# Side-chain swaps in a nanobody against a SiaC family protein

The target was a SiaC family regulatory phosphoprotein domain-containing protein from Crocinitomicaceae.

Target sequence, possibly a single domain: MSVNIEASIKTPAINMSETDGSISIKGISIPEDPHEFYGPLIQAISEYKTTPAERTALNLHLEYFNTSSTLIIRNLIKELHGIKTKTELVVNWFFESDDEDMKEAGEEFALLFADIKFNVTPVDSFA

Starting nanobody, numbered sequentially along the chain: QVQLQESGGGLVQAGGSLRLSCAGSGRFSDLRLTAWFRQAPGKEREFVSSITRSENIKVYRDSVKGRFTIARDNAANAVYLQMNSLKPEDTAVYYCAAMGYNFRFDYWGQGTQVTVSS

Structure prediction before any mutation:
Amino acid sequence: MSVNIEASIKTPAINMSETDGSISIKGISIPEDPHEFYGPLIQAISEYKTTPAERTALNLHLEYFNTSSTLIIRNLIKELHGIKTKTELVVNWFFESDDEDMKEAGEEFALLFADIKFNVTPVDSFA
Amino acid sequence: QVQLQESGGGLVQAGGSLRLSCAGSGRFSDLRLTAWFRQAPGKEREFVSSITRSENIKVYRDSVKGRFTIARDNAANAVYLQMNSLKPEDTAVYYCAAMGYNFRFDYWGQGTQVTVSS
């Protein structure tokens, strides 16, 4: 199964491939209805957990996100943490080099999930 | 309180079509994601397709993509699954389900049987 959602002004692009074990969330996350926006991705992850790929990567390129998105992102990582014995799991938190707030957010998530391979990695630009 | 009732199942020859309906009642209009699942005898229940309340996002299991179409009628509190080019492998009990606020599918219908003969 795959999930492909194009980015909007208020919502990130979502690309998930069950076959490749890849999940990408890129852009701005301030959805008007976060439950509705993220429901399909959470459902797809729930299905993925039963027969995960050998390697699983969650790649996050967030330009900005609000408090409700924080809770959902934590839940997504927690769901994937639950299968770390079935798959080689890595979380890649990318931040633009001049974005200290996003760097600190990534470091806070990395501390919460210290037993997962969690990379907080600068890049020049998400574009 | 949410109740879901499926209809439209039946017996059809391979290559045929069926349209399943899911009627939602109670607070169904508050729920953001509705999905179809199916379970063949002796197998685990599996995801088939989902649609958001806004209809902006539709997801399909790869094996049904291009053959099945999910749709929603918010005025009727109904969700539909148009199943075309049916195969014997599509034989299962089909369930309508809705996602609660905890991101779990807590609301389920009783199921409708679909049987595809070769």
């Amino acid at each position: 199964m795959s999930v492909n959602i194009e980015a909007s002004i208020k919502t990130p692009a979502i690309n998930m491939s069950e076959t490749d074990g890849s999940i990408s969330i890129k852009g701005i996350s301030i959805p008007e209805d976060p439950h509705e926006f993220y429901g399909p991705l959470i459902q797809a992850i729930s299905e993925y957990k039963t027969t995960p790929a050998e390697r699983t990567a969650l790649n996050l390129h967030l330009e900005y996100f609000n408090t409700s998105s924080t809770l959902i992102i934590r839940n997504l990582i927690k769901e994937l943490h639950g299968i770390k014995t079935k798959t080689e799991l890595v979380v890649n938190w990318f931040f633009e080099s001049d974005d200290e707030d996003m760097k600190e957010a990534g470091e806070e998530f990395a501390l919460l999930f210290a037993d997962i391979k969690f990379n907080v990695t600068p890049v020049d630009s998400f574009a | 309180q949410v109740q879901l009732q499926e209809s439209g199942g039946g017996l059809v020859q391979a290559g045929g079509s069926l349209r399943l309906s899911c009627a939602g009642s109670g607070r169904f209009s508050d729920l953001r994601l509705t999905a179809w699942f199916r379970q063949a005898p002796g197998k685990e229940r599996e995801f088939v397709s989902s649609i958001t309340r806004s209809e902006n996002i539709k997801v399909y299991r790869d094996s049904v993509k291009g053959r099945f179409t999910i749709a929603r009628d918010n005025a009727a509190n109904a969700v539909y699954l148009q199943m075309n080019s049916l195969k014997p492998e599509d034989t299962a009990v089909y369930y309508c389900a809705a996602m609660g606020y905890n991101f779990r599918f807590d609301y389920w219908g009783q199921g409708t049987q679909v049987t595809v003969s070769s």

All structures and binding outcomes here were predicted by computation, and none was measured in an assay.

## 1. p.Arg53Glu/p.Phe105Tyr

In the starting template, Arg53 of CDR2 formed a salt bridge with target Asp33 and a backbone hydrogen bond to Glu36. Phe105 of CDR3 lay against target Gln43. The predicted effect of these swaps was much weaker binding, and the template was kept. The candidate had no reliable pose. Glutamate facing acidic residues was probably repelled, although the swaps were not separated.

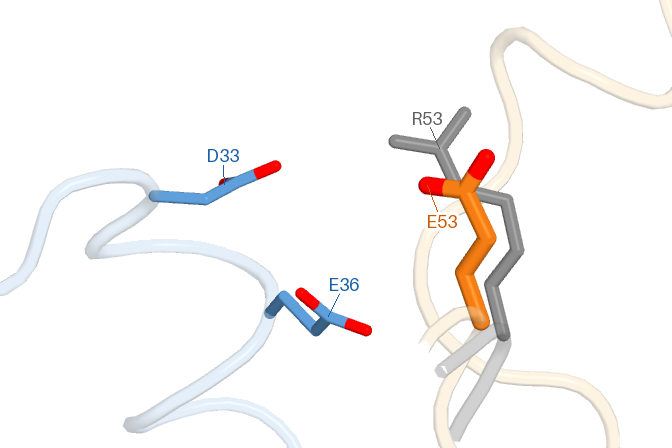
The p.Arg53Glu swap beside target Asp33 and Glu36, with the old side chain gray, the new one orange and target residues blue. In every panel, a dashed line is a polar contact in that particular model; the text follows the consensus of the predictions, so the two can differ.

## 2. p.Ile57Lys/p.Tyr101Asp

Ile57 of CDR2 touched target Ile5 and Pro40, while Tyr101 of CDR3 made a backbone hydrogen bond to target His35. The pair was flagged for a large predicted affinity loss and dropped. The binder could not be placed with confidence. A charge on a nonpolar patch, or another acid near target Asp33, could have been responsible.

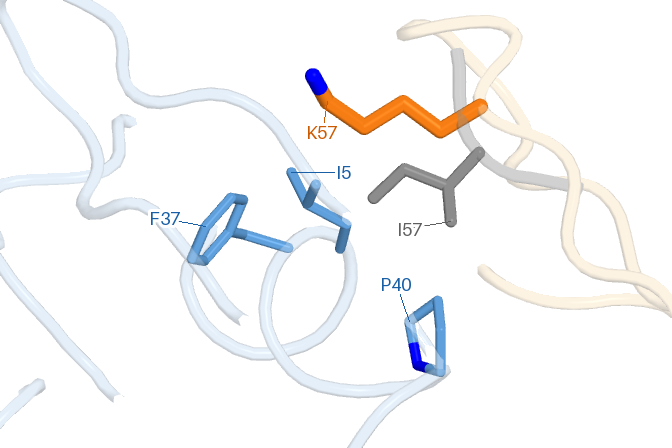
The p.Ile57Lys swap with target Ile5, Phe37 and Pro40.

## 3. p.Arg32Leu

Arg32 of CDR1 rested against target Asp33 and Glu36 and formed a salt bridge with Asp33. With leucine there, the binder was predicted to hold the target more firmly, and this candidate became the template.

Leu32 packed against target His35 and Glu36. Binder Arg53 added a salt bridge to Glu36, and binder Tyr101 gained a hydrogen bond to Asp33 and packing on His35. Binder Leu33 lost target Gly39, while binder Met99 and Gly100 let go of His35. Removing a long, flexible cation may have let its neighbours settle better around the acidic patch.

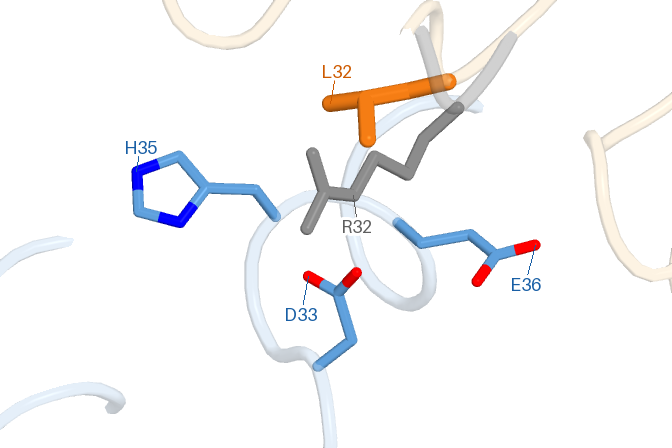
The p.Arg32Leu swap with target Asp33, His35 and Glu36.

## 4. p.Arg53Leu

Binder Arg53 now bridged both Asp33 and Glu36 of the target. When it became leucine, predicted binding went down sharply, so the template stood. The backbone hydrogen bond to Glu36 survived, but the salt bridges were gone. This lone swap suggested that the positive side chain mattered, consistent with the earlier glutamate candidate.

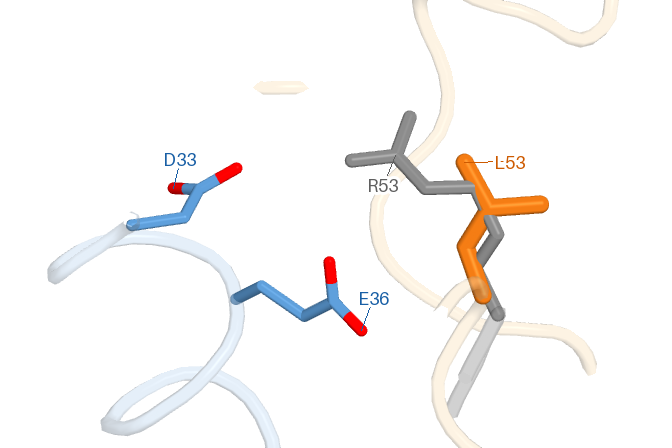
The p.Arg53Leu swap with target Asp33 and Glu36.

## 5. p.Leu32Tyr/p.Thr52Ile

Binder Leu32 touched target His35 and Glu36, and Thr52 of CDR2 touched target Glu36 and Pro40. The computed effect was weaker binding, and neither swap was kept. Both new side chains retained the same partners, but binder Tyr101 lost its hydrogen bond to target Asp33. Extra bulk may have nudged the loops, though which swap did so was unclear.

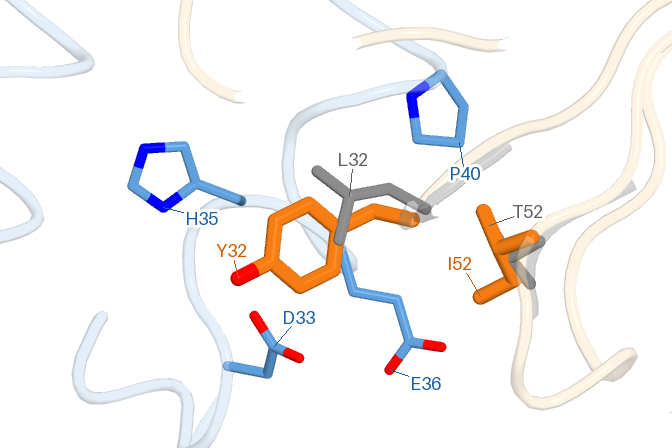
The p.Leu32Tyr/p.Thr52Ile swaps with target Asp33, His35, Glu36 and Pro40.

## 6. p.Ser54Tyr/p.Arg104Ile

Ser54 of CDR2 hydrogen-bonded to target Glu36 through both backbone and side chain. Arg104 of CDR3 had no lasting target contact. The flag here was a predicted affinity loss, leaving the template unchanged.

Tyr54 kept the backbone bond but traded the side-chain bond for packing on Glu36, which binder Glu55 now also touched. Ile104 stayed off the target. Serine's short hydroxyl probably suited the carboxylate better, although an indirect effect from position 104 remained possible.

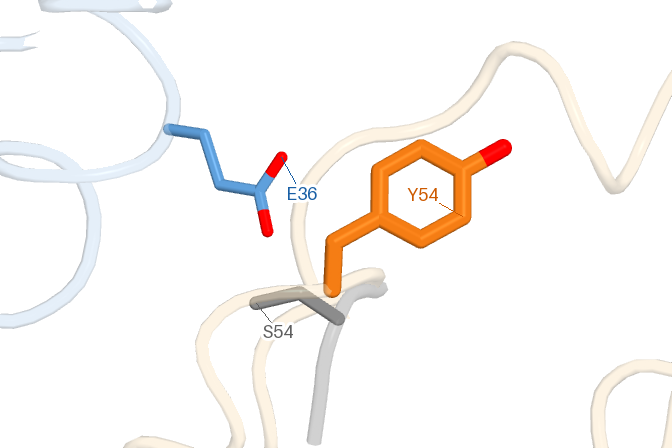
The p.Ser54Tyr swap with target Glu36.

## 7. p.Leu33Tyr

Leu33 of CDR1 sat against Pro40 and Gln43 on a target helix. With tyrosine in its place, the modelled binder held the target far less firmly, and the swap was discarded. No dependable pose emerged. The aromatic ring was probably too large for the space against the helix.

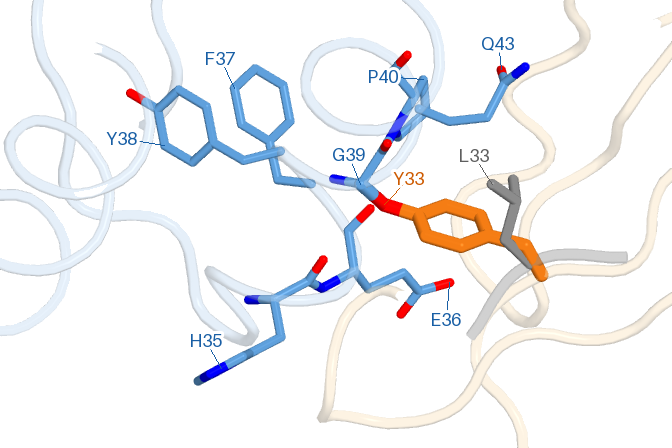
The p.Leu33Tyr swap with target residues including Gly39, Pro40 and Gln43.

## 8. p.Phe103Ile/p.Arg104His

Phe103 of CDR3 covered target His35, Gly39 and Ile42, while binder Arg104 had no steady partner on the target. When both were swapped, computed binding fell steeply, and the template was retained. The candidate's position on the target was uncertain. Glycine leaves a shallow hollow on a helix, which isoleucine may have filled less well than a flat ring, but His104 could also have contributed.

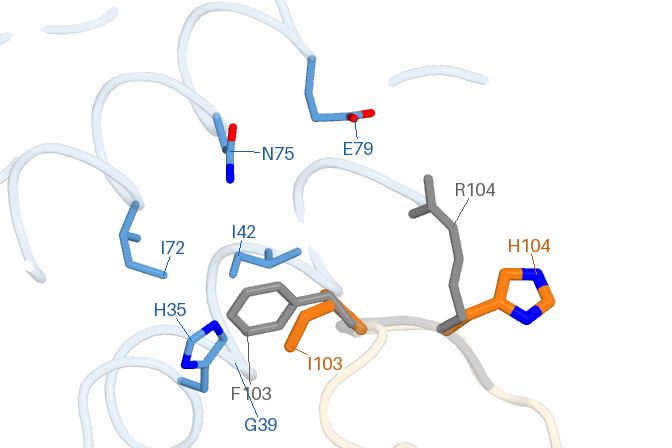
The p.Phe103Ile/p.Arg104His swaps with target residues including His35, Gly39, Ile42 and Ile72.

## 9. p.Tyr101Thr

Binder Tyr101 packed against target Asp33 and His35 and hydrogen-bonded to Asp33. The expected effect of threonine was weaker binding, so it was not adopted. Thr101 reached only His35, and binder Arg53 lost its salt bridge to target Glu36. The shorter side chain apparently gave up contact with nothing gained elsewhere to compensate.

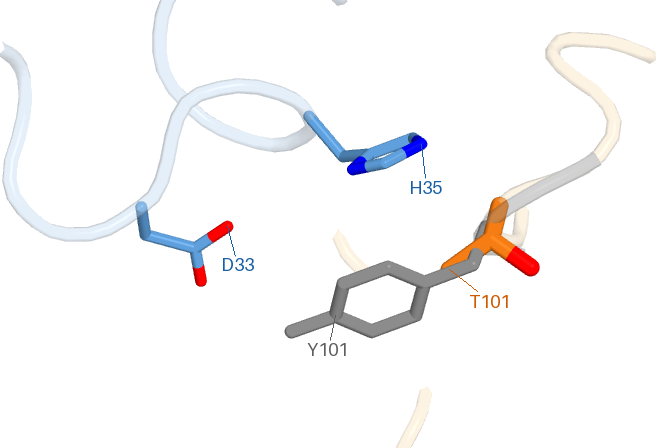
The p.Tyr101Thr swap with target Asp33 and His35.

## 10. p.Leu32Tyr/p.Ile57Thr

Binder Leu32 lay against target His35 and Glu36, and binder Ile57 against target Ile5, Phe37 and Pro40. The pair was flagged as making little difference to predicted affinity, and the template stayed.

Tyr32 kept leucine's partners, while Thr57 lost target Phe37. Binder Arg53 lost its salt bridge and backbone bond to Glu36, and binder Tyr101 its hydrogen bond to Asp33. These losses did not explain the neutral outcome. The result did hint that Ile52 had been the costlier swap in candidate 5.

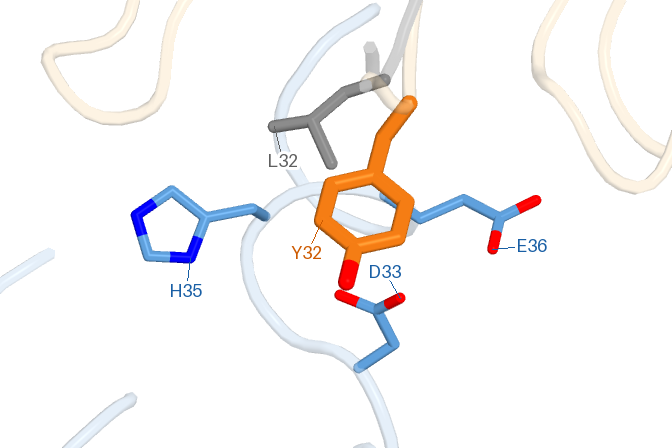
The p.Leu32Tyr swap with target Asp33, His35 and Glu36.

## 11. p.Leu33Phe/p.Ile57Leu

Binder Leu33 contacted target Pro40 and Gln43, and binder Ile57 contacted target Ile5, Phe37 and Pro40. With these swaps, the binder was expected to hold the target much less firmly, and both were dropped. No trustworthy pose was found. The resemblance to p.Leu33Tyr pointed to crowding by a ring at position 33, without clearing Leu57.

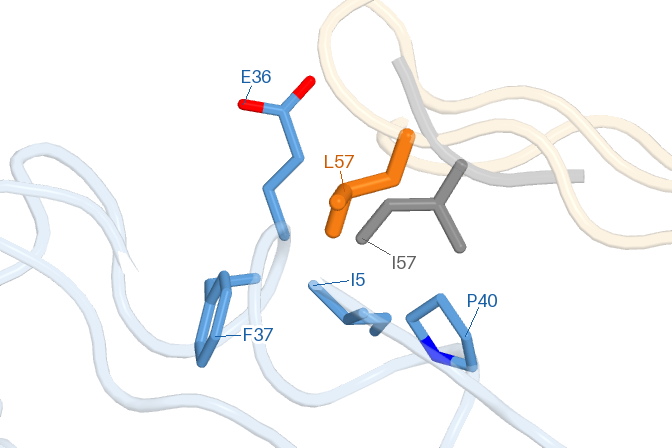
The p.Ile57Leu swap with target Ile5, Glu36, Phe37 and Pro40.

## 12. p.Phe103Pro

Binder Phe103 spanned target His35, Gly39 and Ile42. When proline replaced it, predicted binding dropped heavily, and the template was kept. The complex had no well-defined arrangement. Proline removed the aromatic surface and may also have distorted CDR3. Together with the isoleucine candidate, this suggested that the ring was an anchor.

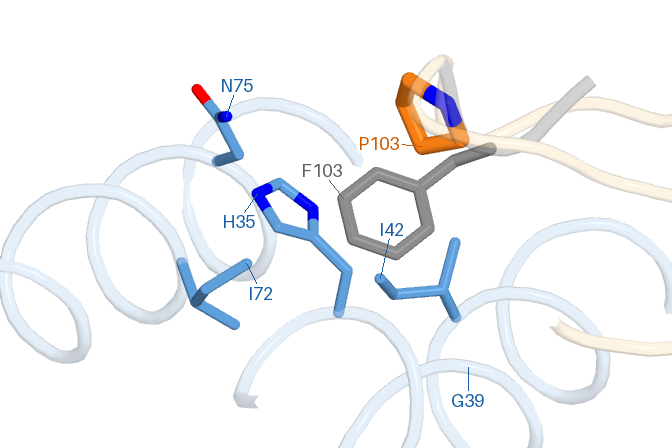
The p.Phe103Pro swap with target residues including His35, Gly39, Ile42 and Ile72.

## 13. p.Glu55Leu/p.Tyr101Val

Glu55 of CDR2 made no persistent target contact. Binder Tyr101 hydrogen-bonded to target Asp33 and packed on Asp33 and His35. The predicted effect was stronger binding, and both swaps entered the template.

Leu55 made a backbone hydrogen bond to target Glu36 and packed against Glu36 and Phe37, whereas Val101 only grazed His35. Replacing an acid near Glu36 with a nonpolar side chain plausibly outweighed the loss of the tyrosine, though neither swap was tested alone.

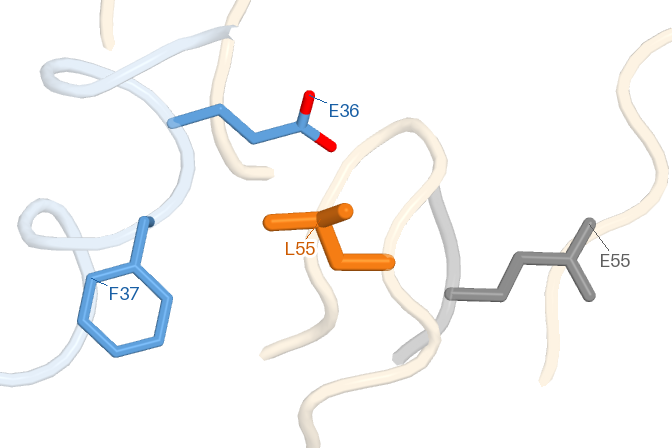
The p.Glu55Leu swap with target Glu36 and Phe37, with the old binder laid onto the new pose.

## 14. p.Phe105Leu

Binder Phe105 rested on target Gln43. Leucine was flagged as leaving predicted affinity about the same, so the template did not change. Leu105 only brushed Gln43. Meanwhile, binder Leu33 and Met99 gained target Gly39, and framework Phe37 of the binder reached target Glu47. Those gains may have offset the lighter contact.

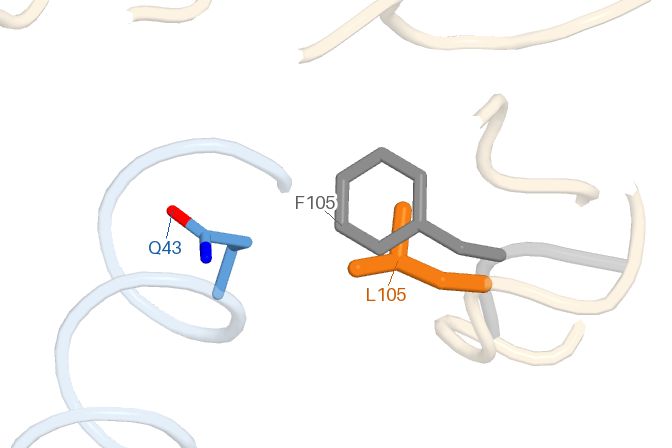
The p.Phe105Leu swap with target Gln43.

## 15. p.Ser50Met/p.Phe105Leu

Ser50 of CDR2 scarcely reached target Gln43, against which binder Phe105 packed. With both swaps, the binder was predicted to hold the target more firmly, and the candidate became the template.

Met50 packed on target Pro40 and Gln43, and Leu105 also packed on Gln43. The contacts with Gly39 and Glu47 from candidate 14 reappeared, while binder Phe47 lost Gln43. Since Leu105 alone had been neutral, methionine probably supplied the gain by filling space beside the helix, perhaps helped by the smaller residue at 105.

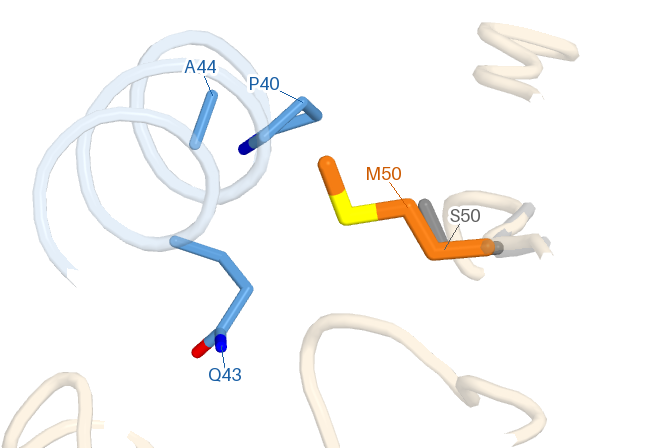
The p.Ser50Met swap with target Pro40, Gln43 and Ala44.

## The final design and what the target wanted

Candidate 15 was the best overall, carrying p.Arg32Leu/p.Ser50Met/p.Glu55Leu/p.Tyr101Val/p.Phe105Leu. Its predicted binding was far stronger than the starting design's, and its interface was modelled with confidence.

Final sequence: QVQLQESGGGLVQAGGSLRLSCAGSGRFSDLLLTAWFRQAPGKEREFVSMITRSLNIKVYRDSVKGRFTIARDNAANAVYLQMNSLKPEDTAVYYCAAMGVNFRLDYWGQGTQVTVSS

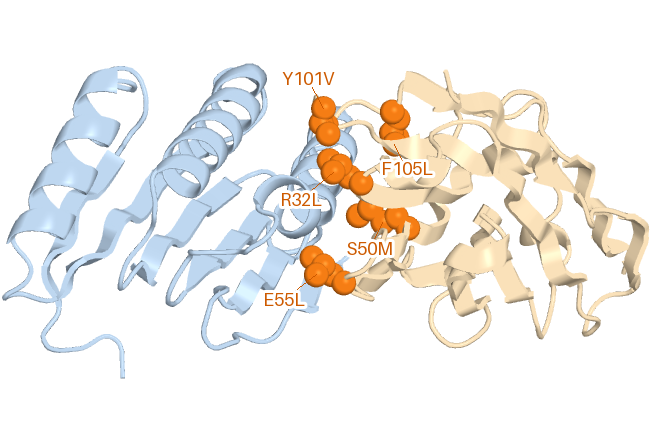
The whole final complex, with the target pale blue, the binder pale orange and the side chains that differ from the start as orange spheres.

The predictions favored a binder that met target Asp33 and Glu36 with a positive Arg53 and, less certainly, a small hydrogen-bonding Ser54. They favored the ring of binder Phe103 over target His35, Gly39, Ile42 and Ile72, and a compact Leu33 against target Gly39 and Pro40.

Around these anchors, nonpolar side chains were preferred: leucine at binder position 32 beside target His35, methionine at 50 over Pro40 and Gln43, and probably leucine at 55 near target Phe37. Binder Ile57 covered target Ile5, Phe37 and Pro40, and position 105 accepted either leucine or phenylalanine. Binder Phe47, Val59 and Asp62 held the target's N-terminal end but were never varied.

The predictions argued against removing the charge at binder position 53, losing the ring at 103 or adding one at 33. Shortening Tyr101 without a compensating gain was also disfavored. Paired swaps gave weaker warnings against new charges at 57 or 101 and extra bulk at 52 or 54.